A phenylalanine on a helix of the target, flanked by others of its kind, marks a largely hydrophobic site with charged residues at its edges. The target is the FPL domain of TRANSPARENT TESTA 9 from Arabidopsis thaliana, and its partner is a helical minibinder of 64 residues.

Target sequence: LRSIAEILTYGDQHDPLFFEFFMEKQVMGEFVRILRVSKTVTVSVQLLQTMSIMIQNLKSEQAIYYLFSNEYVNYLITYTFDFQHEELLSYYISFLRAVSGKLNKHTISLLLKTENDVVVSFPLYVEGIQFAFHEENMIRTAVRALTLNVY

Starting binder: MSELQQALIGLRGAVKELRDESDDEETREVADRLIRVLDFMLSRFYGGFDPEEVDEIFDFIRNS

The two are predicted to dock like this:
């Protein structure tokens, strides 16, 4: 029987292949499907944590572009999590910060909603400002970062 | 153990609990599918852990 310590120290040497698999197999789609059938706080927290860490680990602009080019990130941004739970709200704010930290003038358009080539919404900003008067400073910082990246 | 590896293990554990506690067939099927995807990712990219080993890791992380 392999020890827990041995399992936990096993190295991670596959991050580049991980991203390629993640995008090729549309793992984001599976994350969305689980949210459609479950409202449990634990699943929501773990999913948001996983997404935040993935986004924070993205290094190349091409990888960021591909991740944000599908509808799933905006789906998560606009998803109505059970925000009565302070732990869940904290992870949601961290997710918004991770997304905002990877935006630049070239990728921000991927998170805009447009109709007939006219910008009609910016879900990250819209959802972010709902927490601007919350006691936590994190979402105000995310909104500031978005403003700087836009222009 | 990388932060992302730990996150995937944690997500898998939460989804497994959802599956085990749910009477809804659709929920169990969606959870099973995600568990299989997560098991493949963990095995392929983080060194061959089988489902029982992943369960042990999840229990350890959850209780620490």
């Amino acid at each position: 029987l392999r020890s827990i310590a041995e399992i936990l120290t096993y190295g991670d040497q596959h991050d580049p292949l991980f991203f390629e698999f993640f995008m090729e197999k549309q793992v984001m789609g599976e994350f969305v499907r689980i949210l459609r059938v479950s409202k449990t706080v634990t699943v929501s927290v773990q999913l948001l944590q996983t997404m935040s860490i993935m986004i924070q680990n993205l290094k190349s602009e091409q990888a960021i572009y591909y991740l944000f080019s599908n509808e799933y990130v905006n789906y998560l941004i606009t998803y109505t999590f059970d925000f009565q739970h302070e732990e869940l709200l904290s992870y949601y704010i961290s997710f918004l910060r991770a997304v905002s930290g990877k935006l630049n003038k070239h990728t921000i358009s991927l998170l805009l909603k447009t109709e007939n080539d006219v910008v009609v919404s910016f879900p990250l900003y819209v959802e972010g400002i709902q927490f601007a008067f919350h006691e936590e400073n994190m979402i105000r910082t995310a909104v500031r970062a978005l403003t700087l990246n836009v222009y | 153990m990388s932060e992302l590896q730990q996150a995937l293990i944690g997500l898998r554990g939460a989804v497994k609990e959802l599956r085990d506690e749910s009477d809804d067939e659709e929920t169990r099927e969606v959870a099973d599918r995600l568990i299989r995807v997560l098991d493949f990712m963990l095995s392929r990219f983080y060194g061959g852990f089988d489902p029982e080993e992943v369960d042990e890791i999840f229990d350890f992380i959850r209780n620490s």

That phenylalanine is the target's Phe21. Each design makes one swap in the incumbent, the best binder so far. All complexes are modelled, so every outcome is a prediction rather than a measurement.

## Lysine at 33

Q: What does lysine in place of Arg33 do in the binder's second helix?

A: Computed binding holds level, and the starting binder stays. Lysine still touches the target's Glu30 in a shifted pose, but loses arginine's salt bridge to it. A close approach to the target's like-charged Arg33 also disappears, so the effects may cancel.

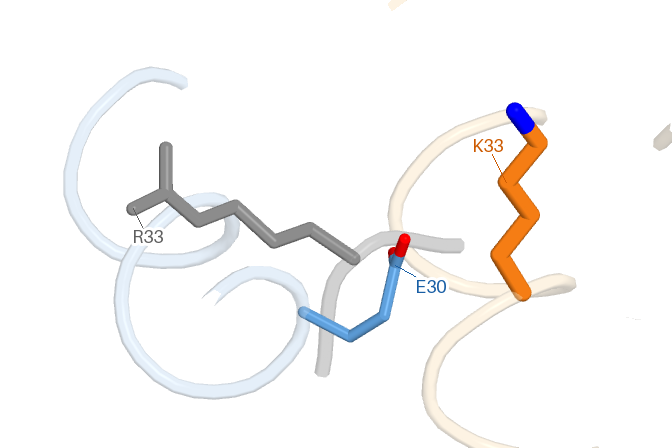
Lysine (orange) in place of Arg33 (gray) beside the target's Glu30 (blue), with the old binder laid onto the new pose. Throughout, dashed lines are the polar contacts of just the one model drawn; the description keeps to bonds found in a majority of the models.

## Lysine at 2

Q: How about lysine in place of Ser2, in the opening loop?

A: The design ranks lower. Serine rests against the target's Asp12, whereas lysine finds no lasting partner despite its complementary charge. The binder shifts and its Leu4 leaves the target's Phe18 and Met54, which may explain the drop.

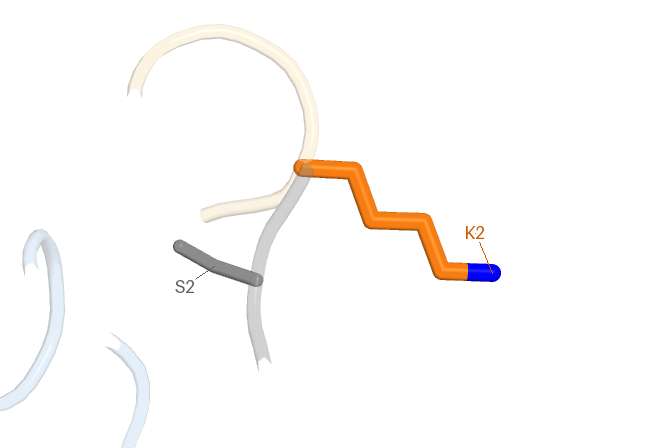
Lysine in place of Ser2, overlaid on the new pose, with no target residue near enough to draw.

## Serine at 7

Q: What follows from serine in place of Ala7, in the first helix?

A: The ranking is about the same, so alanine stays. Serine keeps the packing and backbone hydrogen bond with the target's Thr50 and adds another hydrogen bond to it. That bond may only repay the cost of taking a hydroxyl out of water.

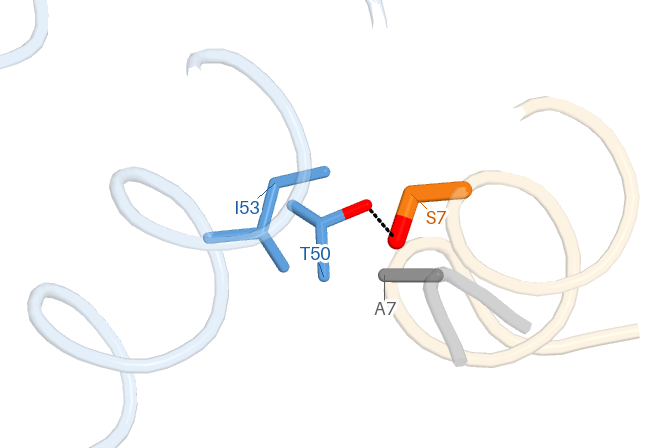
Serine in place of Ala7, with the target's Thr50 and Ile53.

## Methionine at 14

Q: Further along that helix, how does methionine fare in place of Ala14?

A: Computed binding goes down sharply. Alanine nestles among the target's Thr42, Val43 and Gln46. Methionine loses Val43, the binder moves, and its Ala7 gives up the backbone hydrogen bond to the target's Thr50. The space seems too tight for a long side chain.

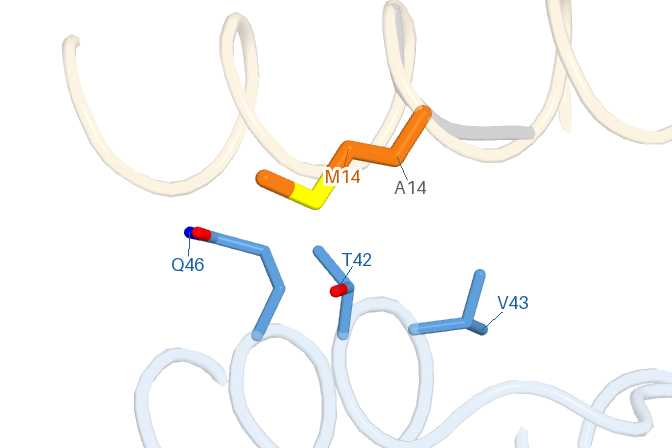
Methionine in place of Ala14, overlaid on the new pose, with the target's Thr42, Val43 and Gln46.

## Asparagine at 7

Q: And asparagine in place of Ala7?

A: This is a far poorer predicted binder. Asparagine hydrogen-bonds to the target's Gln49 and touches Thr50 and Ile53, but the pose changes and the backbone bond to Thr50 is lost. Since serine is tolerated, size is a likelier cause than polarity.

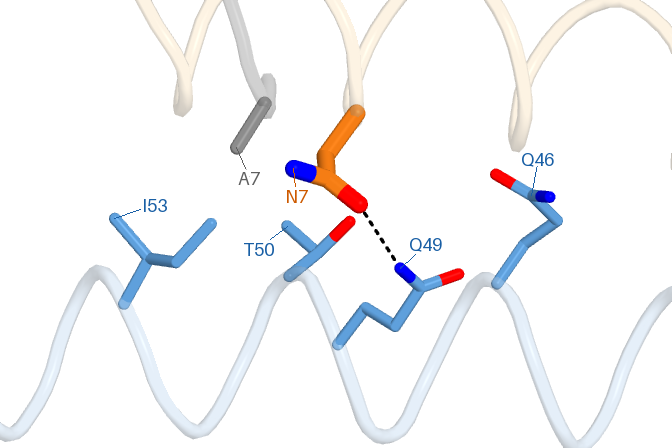
Asparagine in place of Ala7, with the target's Gln46, Gln49, Thr50 and Ile53.

## Threonine at 30

Q: In the second helix, what comes of threonine in place of Val30?

A: Predicted binding is essentially unchanged, and the incumbent stands. Threonine has nearly valine's shape and meets the same target residues, Arg33, Ile34 and Val37, which probably explains the tie.

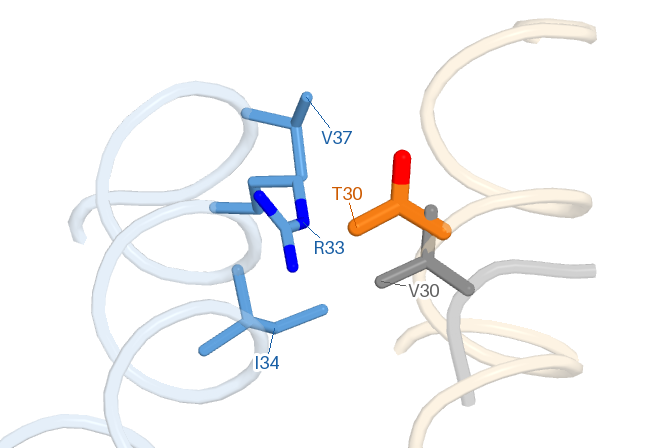
Threonine in place of Val30, with the target's Arg33, Ile34 and Val37.

## Alanine at 54

Q: What about alanine in place of Val54, in the third helix?

A: The design ranks slightly higher and becomes the incumbent. Neither side chain holds a steady contact with the target here. The pose adjusts and the binder's Val15 reaches the target's Ile34, so any benefit appears indirect.

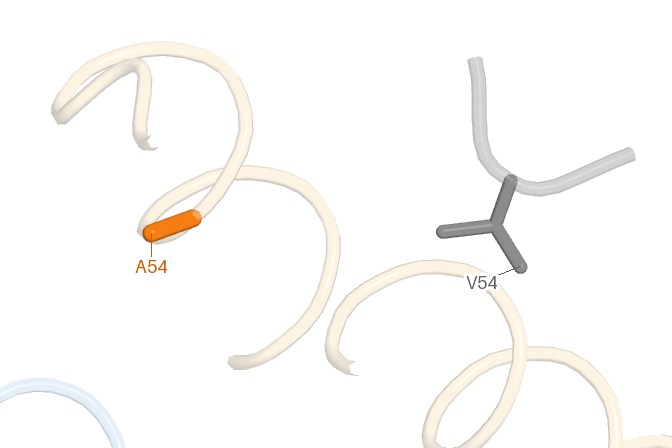
Alanine in place of Val54, overlaid on the new pose, with no target residue close enough to show.

## Tryptophan at 30

Q: Where does tryptophan in place of Val30 leave the binder?

A: It is far less likely to bind, by the model. Tryptophan keeps valine's partners and adds packing and a hydrogen bond with the target's Glu30. However, the binder shifts, parting its Leu11 from the target's Leu47 and its Leu18 from the target's Ile34. The large ring probably disturbs a fit that valine and threonine both allow.

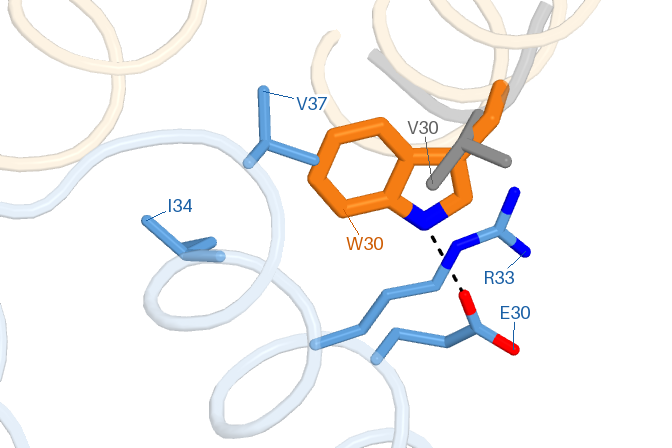
Tryptophan in place of Val30, overlaid on the new pose, with the target's Glu30, Arg33, Ile34 and Val37.

## Isoleucine at 18

Q: What happens with isoleucine in place of Leu18, in the first helix?

A: Computed binding goes down. Leucine lies against the target's Ile34 and Ser38, while isoleucine keeps Ser38 but trades Ile34 for Val43. The two are the same size, so the position of the branch seems to matter.

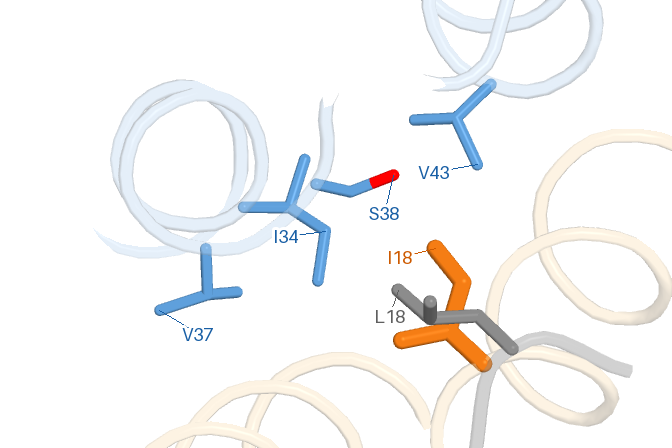
Isoleucine in place of Leu18, with the target's Ile34, Val37, Ser38 and Val43.

## Lysine at 58

Q: How does lysine in place of Phe58 fare in the third helix?

A: The result is a better predicted binder, and the swap is kept. Phenylalanine touches the target's Phe21 and Val27. Lysine lies along Phe21, Glu24 and Gln26 and forms a salt bridge with Glu24. A hydrocarbon stem with a charged tip plausibly suits this border between oily and acidic surface.

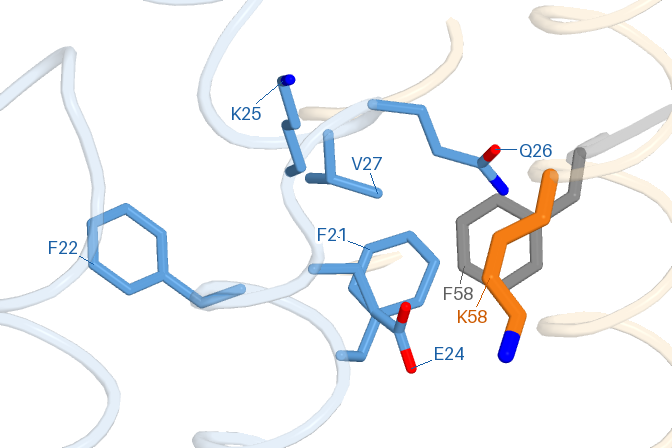
Lysine in place of Phe58, with target residues including Phe21, Glu24, Gln26 and Val27.

## Valine at 57

Q: Next door, what does valine in place of Ile57 do?

A: Computed binding goes up slightly, making this the incumbent. Both side chains touch the target's Phe21 and no new contact appears, so the contacts do not explain the gain.

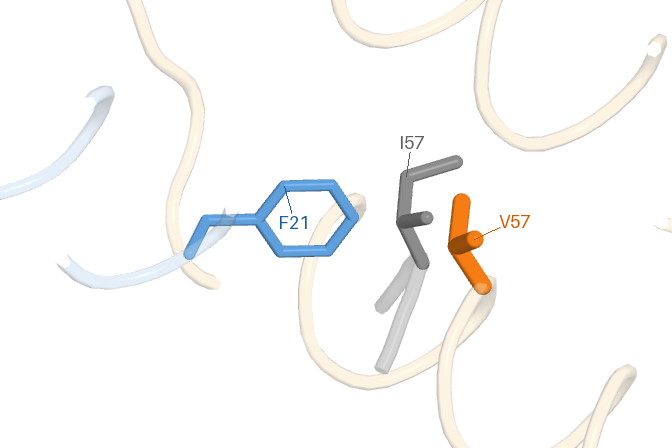
Valine in place of Ile57, with the target's Phe21.

## Tyrosine at 57

Q: And tyrosine in place of Val57?

A: It ranks lower. Tyrosine keeps the target's Phe21 and also reaches Lys25, but the pose moves, and the binder's Leu11 loses the target's Thr50 and a backbone hydrogen bond to Gln46. Bulk here may unsettle the first helix.

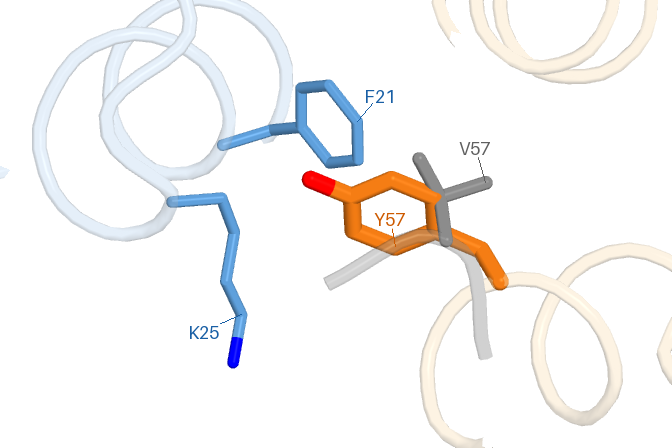
Tyrosine in place of Val57, with the target's Phe21 and Lys25.

## Leucine at 61

Q: Late in the third helix, what comes of leucine in place of Ile61?

A: The two rank about equally, so isoleucine stays. Both touch the target's Glu30, and leucine adds Val27. Contacts elsewhere come and go, perhaps in balance.

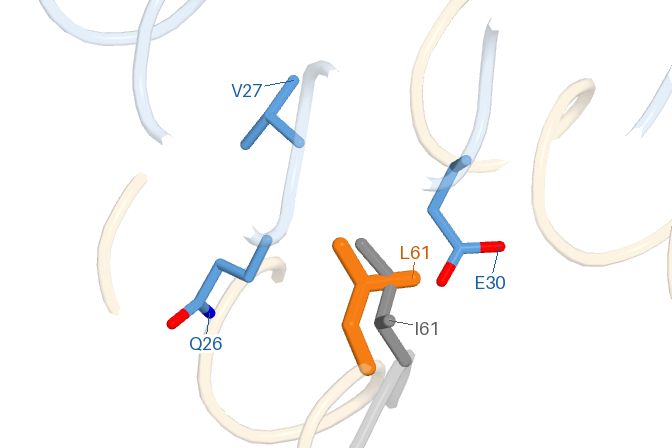
Leucine in place of Ile61, with the target's Gln26, Val27 and Glu30.

## Phenylalanine at 58

Q: With valine now at 57, what does phenylalanine in place of Lys58 do?

A: The design is less likely to bind, by the model. The ring meets the target's Phe21, Phe22, Lys25 and Val27, but forfeits the salt bridge to Glu24 and a backbone hydrogen bond to Gln26. Lysine wins in both directions, suggesting that its polar contacts outweigh the extra packing.

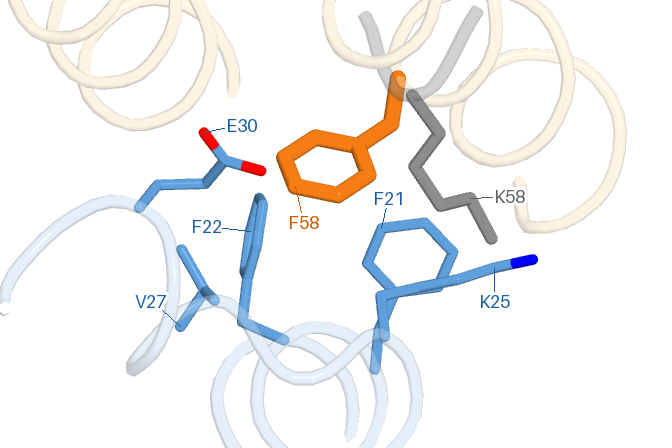
Phenylalanine in place of Lys58, overlaid on the new pose, with target residues including Phe21, Phe22, Lys25 and Val27.

## Leucine at 5

Q: What about leucine in place of Gln5, early in the first helix?

A: Computed binding goes down steeply. Glutamine has no settled target partner, while leucine engages the target's Ile7 and Leu8. In the altered pose, the binder's Leu4, Leu11 and Val15 lose the target's Met54, Thr50 and Ile34, respectively. The new hydrophobic contact may draw the helix out of position.

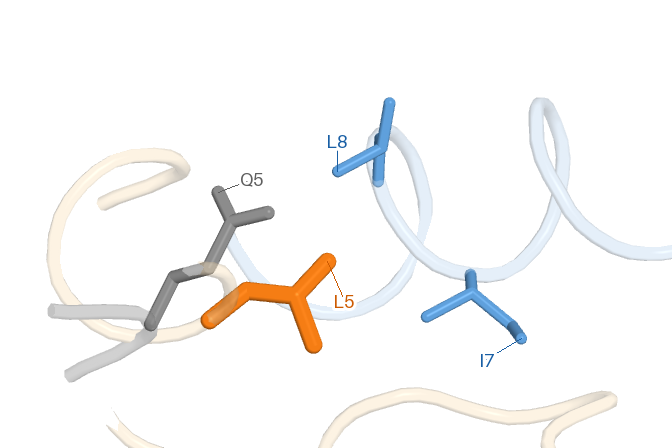
Leucine in place of Gln5, overlaid on the new pose, with the target's Ile7 and Leu8.

## What the predictions favor

The best design carries alanine in place of Val54, valine in place of Ile57 and lysine in place of Phe58. It ranks far higher than the start, and its interface is predicted with confidence.

Final binder: MSELQQALIGLRGAVKELRDESDDEETREVADRLIRVLDFMLSRFYGGFDPEEADEVKDFIRNS

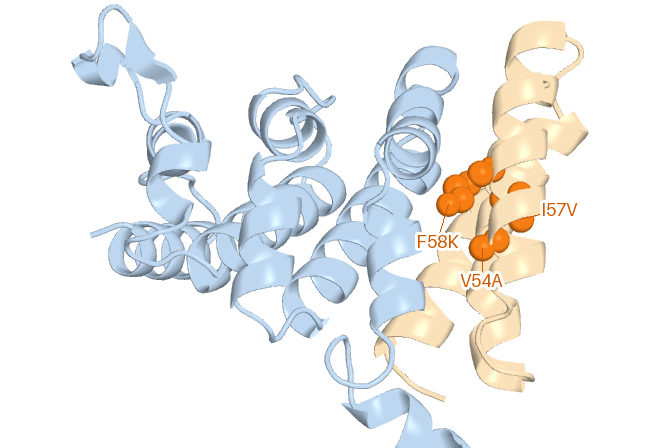
The final complex, with the target pale blue, the binder pale orange and the changed side chains as orange spheres.

The modelled interface rests on hydrophobic side chains. The binder's Leu4, Leu11, Leu34 and Met41 cover a target surface that includes Phe18, Phe31, Ile34 and Met54, while its Val37, Phe40 and Phe49 gather around the target's Phe21. These positions are never swapped, so their importance is inferred from contacts alone.

Among the binder positions tested, the predictions favor alanine or serine at 7, alanine at 14, leucine at 18, and valine or threonine at 30. In the third helix they favor lysine at 58, paired with the target's Glu24, and lean slightly toward alanine at 54 and valine at 57.

They disfavor added bulk at 7, 14, 30 and 57, lysine at 2, leucine at 5 and isoleucine at 18. Several of these swaps gain a local contact while losing others across the site. By the model, this target prefers compact side chains where the helices fit closely, with a complementary charge at the acidic edge beside its Phe21.